The target is a ChrR Cupin-like domain-containing protein from Pseudomonadota.

Target sequence: MQISYETKASDSKIFSIFDKSWRDENLDWQPYSSDGRSNVDIVRLYDDRRNGVGPAGALLRYAPGASVPAHLHPGTELILVLEGELINDAGVHPAGTLEICAVGSIHTLSSKKGCIFLVIWEQPVQRLDE

Starting nanobody, numbered sequentially along its chain: QVQLVESGGSLVQPGGSLRLSCAASGRTFNLFLMGWFRQAPGKEREFVAAILWKSGKVNYADSAKGRFTLSRDNTKNTVYLQMNSLKPDDTAVYYCAAAIRLREGGRTKYLQYWGQGTQVTVSS

Backbone model:
Amino acid sequence: MQISYETKASDSKIFSIFDKSWRDENLDWQPYSSDGRSNVDIVRLYDDRRNGVGPAGALLRYAPGASVPAHLHPGTELILVLEGELINDAGVHPAGTLEICAVGSIHTLSSKKGCIFLVIWEQPVQRLDE
Amino acid sequence: QVQLVESGGSLVQPGGSLRLSCAASGRTFNLFLMGWFRQAPGKEREFVAAILWKSGKVNYADSAKGRFTLSRDNTKNTVYLQMNSLKPDDTAVYYCAAAIRLREGGRTKYLQYWGQGTQVTVSS
């Protein structure tokens, strides 16, 4: 039996996320309805969670009228708007807006016109049902 | 403004139990959620458990499930965290947290408040 060793070419993944043509040609959007989301798609960039704990990163695409119900941030969450507008409790935020959601914070998100944003979760969010 | 006062933190042996309490006072009209976070030395603050004030539904972190029970007394705006089968890894400052839900100009806001913390130490 011949044993072969695979040489690692690169451990990094490179995404030209500001380039709309690159995103249109290279991203594979999947429906994303977990945690009460409606009309949202996802591209997972990395997922280092173990047993439901730990960090993950993704691009999210909100169709016009998309929303997510209230949820708790057990860890810090970063949101960078890439395209369109994202609505939170502080208002309407265009591309280039960076939001940092502190541990223990709660928000709802929506988009009237639709948007694409980068999200980094240090921990998975906790959905709050009334 | 909401004020949160914790009590019940103590030194206990592994396998022991503690009951933490946290009372909310002040402008608690639209109280939405109360719960507990904890922070061990050198670590980030982590979620433990929270109760939705209206429904009474409780959400637990995986580390708390099966060992910790969160309950409330609506008449006193107070939550209790019953911690059983305590382990050295549960050693932390436990912070009470509360959220008030407000609606302003068609938007929903959540204002969060923190207590000063109560020390829990699990050691032989």

All structures and binding outcomes here are computational predictions, and none has been measured.

The first step, Y110L in the nanobody's CDR3, scores below the starting sequence. Tyr110 rests against the target's Ala70 and Ile106, whereas the leucine variant cannot be placed reliably on the target. Leucine is hydrophobic too, but may lack the reach and flat face of the ring.

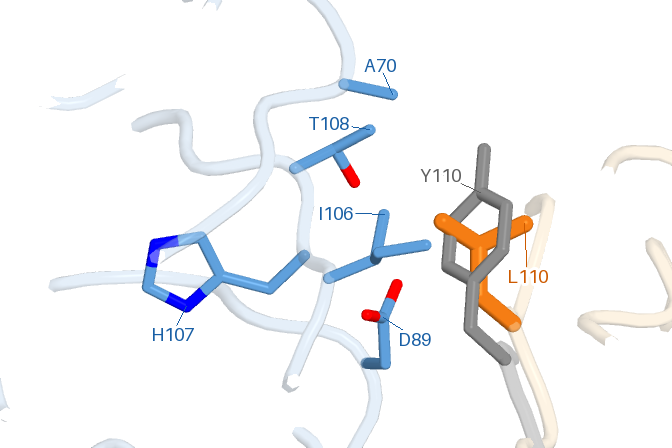
Y110L near the target's Ala70, Ile106 and His107, with the old side chain gray, the new one orange and target residues blue. Here and below, any dashes link polar atoms that lie close in one sampled model; the text follows the consensus of the predictions, so the two can differ.

K57S, in CDR2, leaves predicted binding about the same, and the parent sequence is retained. Lys57 forms a salt bridge with the target's Asp129, which serine cannot reproduce. The tie suggests that this ion pair contributes little, although the variant's binding geometry is uncertain.

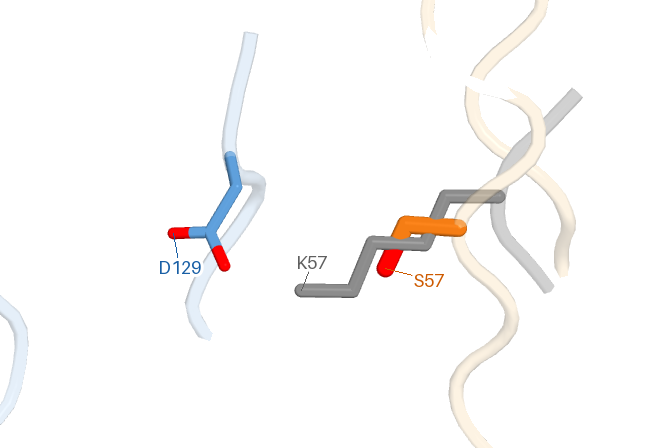
K57S beside the target's Asp129.

With T108S in CDR3, the nanobody comes out behind in the prediction. Thr108 only grazes the target's Asp89, and the serine variant has no dependable modelled arrangement. So marginal a contact does not explain the cost of removing a methyl group.

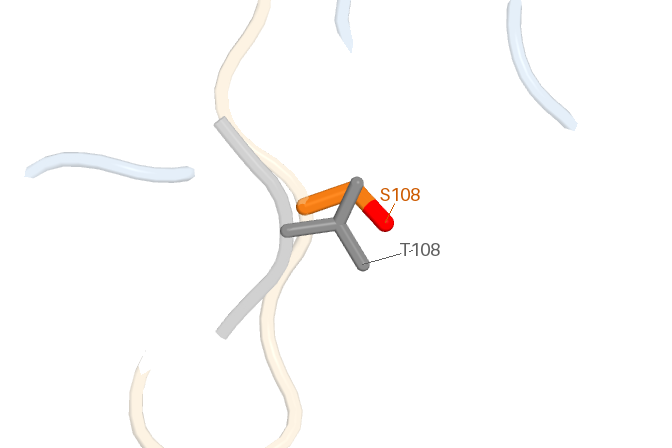
T108S, with no target residue close enough to be drawn.

Y110I is predicted to weaken binding. Isoleucine replaces the ring lying against the target's Ala70 and Ile106, and the model finds no convincing way to seat the variant. Together with the leucine result, this suggests that aliphatic bulk is a poor substitute for tyrosine here.

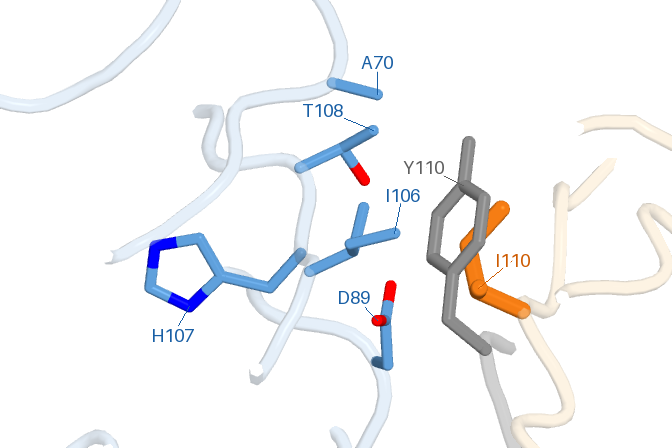
Y110I among the target's Ala70, Asp89, Ile106, His107 and Thr108.

The CDR3 pair K109Y and Y110F scores below the parent sequence. Lys109 contacts the target's Asp89 in the parent, next to the Tyr110 site, but the new contacts cannot be trusted. A positive charge and the hydroxyl at position 110 disappear together, so neither mutation can be blamed alone.

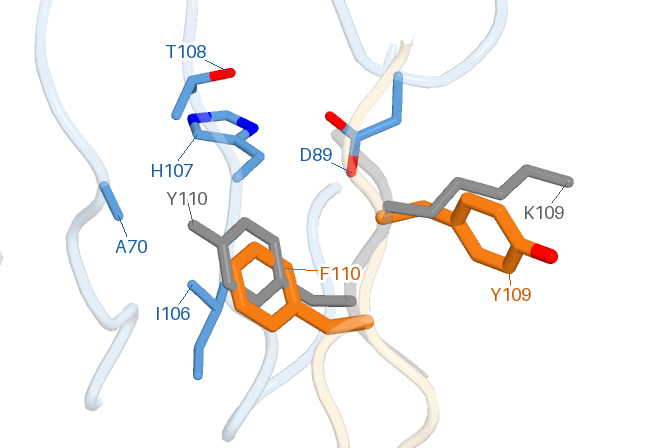
K109Y and Y110F near the target's Ala70, Asp89, Ile106, His107 and Thr108.

L52I, in CDR2, comes out level in the prediction and is not adopted. Like Leu52, isoleucine touches the target's Leu128 and Asp129. Moving the branch point without changing the size apparently makes little difference.

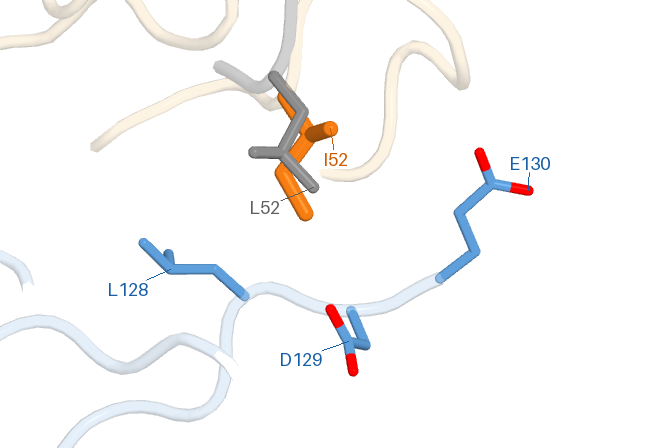
L52I beside the target's Leu128, Asp129 and Glu130.

L52V is predicted to strengthen binding and enters the parent sequence. Valine keeps the hydrophobic contact with the target's Leu128 but no longer reaches Asp129. Meanwhile, the nanobody's Ser55 gains a hydrogen bond to the Asp129 backbone and a contact with Glu130. The shorter side chain plausibly lets CDR2 settle closer to the target's acidic tail.

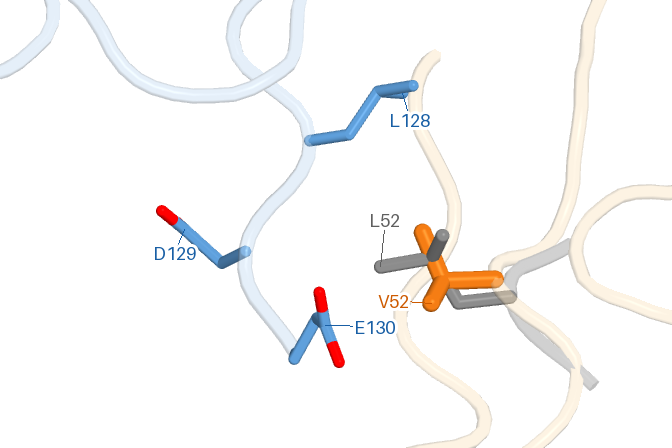
L52V with the target's Leu128, Asp129 and Glu130.

For Q112R in CDR3, predicted binding is essentially unchanged, so glutamine stays. Gln112 hydrogen bonds to the backbone of the target's Gly104 and Ser105, while arginine lies against those residues and bonds to the Val103 backbone instead. The nanobody's Val52 also picks up a contact with the target's Glu130. The exchange seems roughly even.

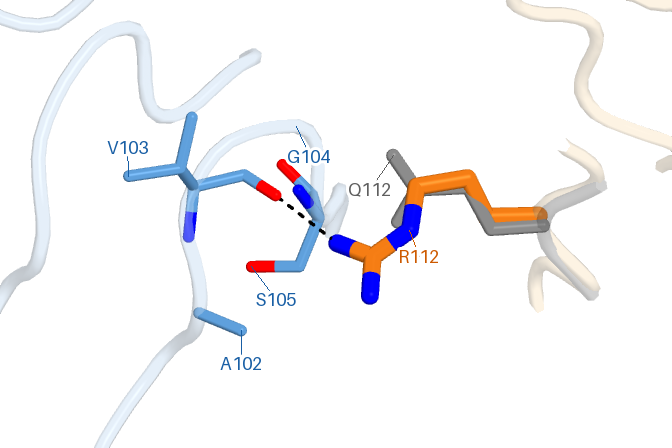
Q112R along the target's Ala102, Val103, Gly104 and Ser105.

Combining F32W in CDR1 with S55N in CDR2 scores far below the parent sequence. Phe32 sits against the target's Ile106, Leu128 and Glu130, and Ser55 bonds to the Asp129 backbone. No reliable complex emerges for the variant. Both replacements are larger, and either could crowd this region.

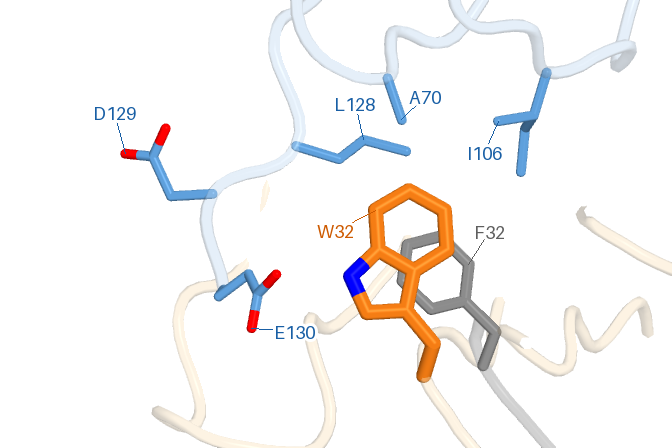
F32W amid the target's Ala70, Ile106, Leu128, Asp129 and Glu130.

F29D, in CDR1, comes out ahead in the prediction and is carried forward. Neither phenylalanine nor aspartate makes a persistent contact with the target, though the nanobody's Gln112 gains a hydrogen bond to the target's Val103 backbone. The effect may be indirect, perhaps through loop shape, since the local contacts do not account for it.

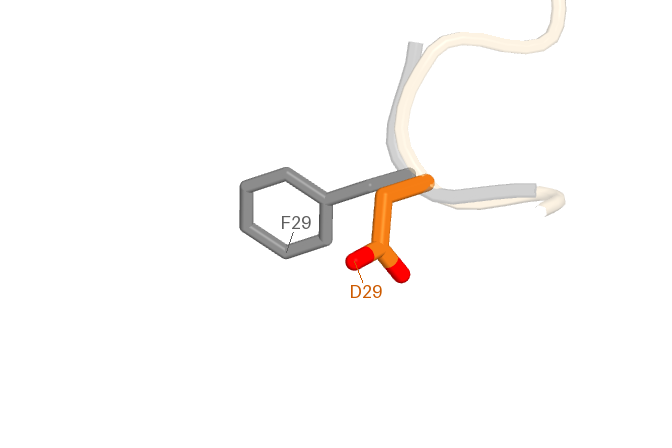
F29D, with no target residue near enough to be shown.

The reversion V52L is predicted to weaken binding. Leucine again reaches the target's Asp129, and the nanobody's Phe37 gains a contact with the target's Leu72. However, the binder's Ser55 loses its hold on Asp129 and Glu130, and its Gln112 loses the bond to Val103. This supports the idea that extra bulk at position 52 displaces more useful interactions.

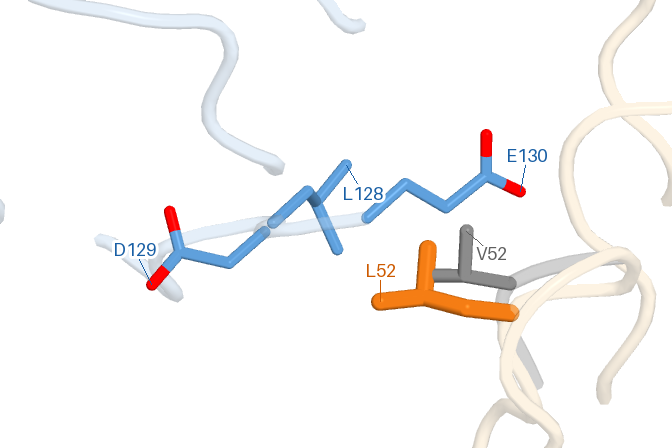
V52L next to the target's Leu128, Asp129 and Glu130.

Together, K57S and Q112R score above the parent sequence, and both are kept. Ser57 only brushes the target's Asp129, which Lys57 contacted. Arg112 preserves glutamine's Val103 backbone bond and Gly104 contact on the target, but not its bond to Ser105. The nanobody's Asn59 gains a hydrogen bond to the target's Gln126. Each mutation was neutral alone in an earlier parent, so the gain may depend on their pairing or on the changed background.

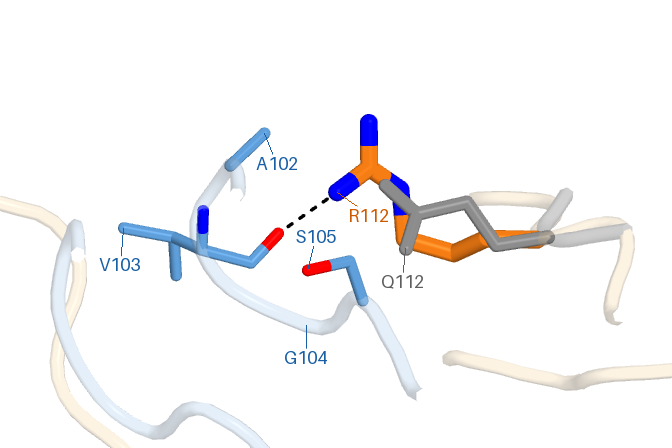
Q112R beside the target's Ala102, Val103, Gly104 and Ser105.

With V52L and R112Q, the design falls far behind in the prediction. The parent's Val52 touches the target's Leu128 and its Arg112 bonds to the Val103 backbone, while the variant's placement is unresolved. Leucine was already unfavorable alone, but the share due to glutamine cannot be separated here.

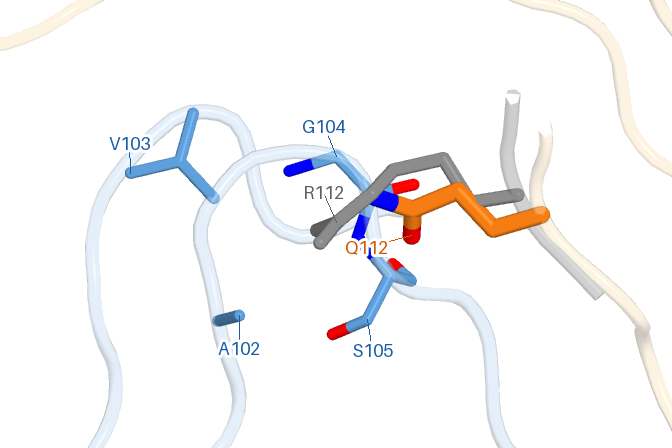
R112Q near the target's Ala102, Val103, Gly104 and Ser105.

V52L paired with R112P is predicted to weaken binding greatly. Leu52 touches the target's Leu128 and Asp129, while proline, which cannot donate a hydrogen bond, keeps none of arginine's contacts. The nanobody's Ser55 also lets go of the target's Asp129 and Glu130, and its Asn59 releases Gln126. Disruption in both CDR2 and CDR3 probably contributes.

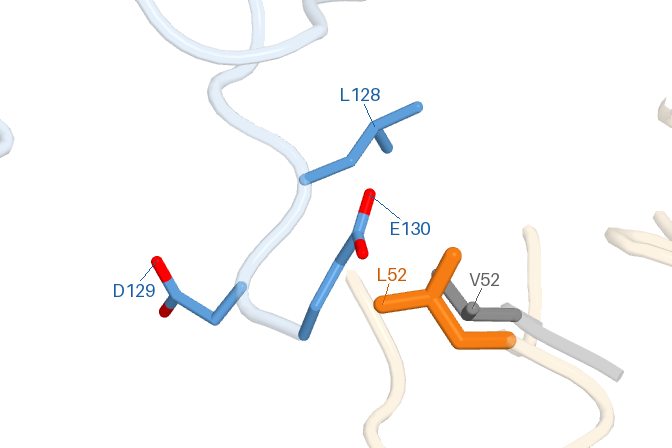
V52L against the target's Leu128, Asp129 and Glu130.

F32L in CDR1 with A99P in CDR3 scores far below the parent sequence. Phe32 spans the target's Ile106, Leu128 and Glu130, and Ala99 lightly touches Ile106, but the variant yields no trustworthy arrangement. Losing the ring, constraining the CDR3 backbone with proline, or both could be responsible.

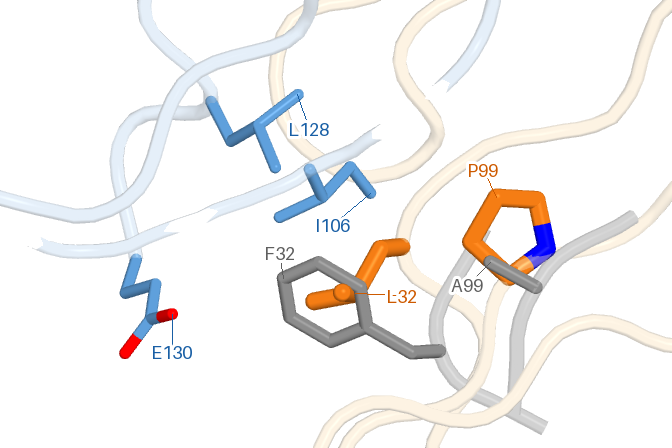
F32L and A99P near the target's Ile106, Leu128 and Glu130.

R101Y, in CDR3, comes out far behind in the prediction. Arg101 forms a salt bridge with the target's Glu130, which neutral tyrosine cannot replace, and the variant's position on the target is uncertain. This ion pair appears to matter much more than the one Lys57 made.

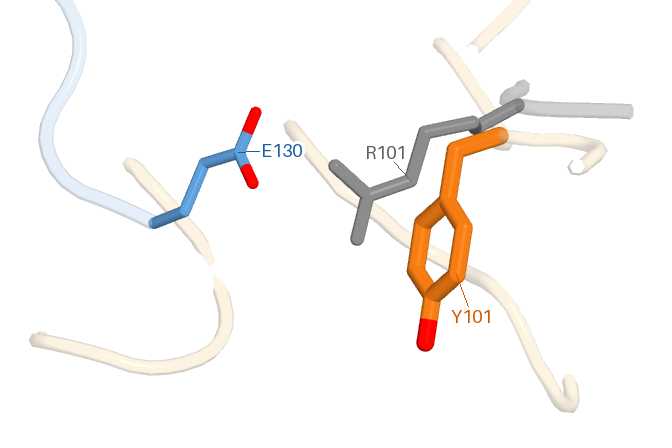
R101Y beside the target's Glu130.

The best design overall carries F29D, L52V, K57S and Q112R. It scores far above the starting nanobody, with moderate confidence in its modelled interface.

Final sequence: QVQLVESGGSLVQPGGSLRLSCAASGRTDNLFLMGWFRQAPGKEREFVAAIVWKSGSVNYADSAKGRFTLSRDNTKNTVYLQMNSLKPDDTAVYYCAAAIRLREGGRTKYLRYWGQGTQVTVSS

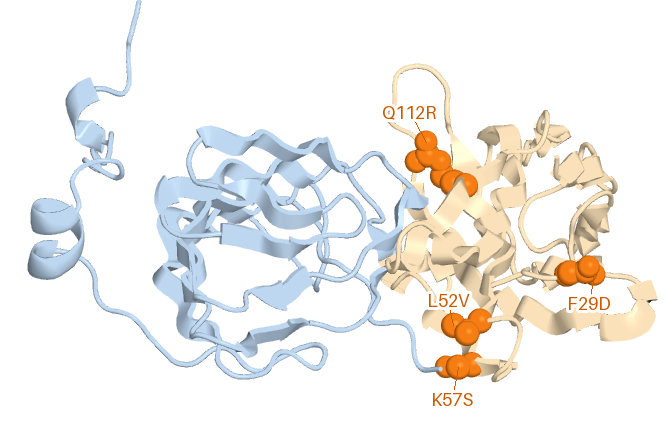
The final complex, with the target pale blue, the nanobody pale orange and the side chains that differ from the start as orange spheres.

Against this target, the predictions favor a binder that covers the hydrophobic Ile106 and Leu128 while offering polar partners to the tail from Gln126 to Glu130. The nanobody's Phe32 and Leu33 touch both hydrophobic residues, and its Tyr110 lies against Ile106 and His107. Position 52 does best with a compact valine on the target's Leu128, apparently leaving room for the binder's Ser55 to reach the Asp129 backbone. The binder's Asn59 bonds to the target's Gln126 and Arg127 backbone, and its positively charged Arg101 pairs with Glu130.

Elsewhere, the binder's Arg112 donates a hydrogen bond to the target's Val103 backbone and is favored in combination with Ser57, while Asp29 seems to help without direct contact. Framework residues Phe37, Phe47 and Trp114 cover the target's Leu72, Pro74, Val103 and Gly104, and the binder's Arg107 meets Asp89 and Gly91, though no step tests these positions.

The predictions argue against leucine or isoleucine in place of the binder's Tyr110, serine at 108, a return to leucine at 52 and, most strongly among single mutations, tyrosine in place of Arg101. Resizing Phe32, enlarging Ser55 and placing proline at 99 or 112 also warrant caution, although each was tried only alongside another mutation.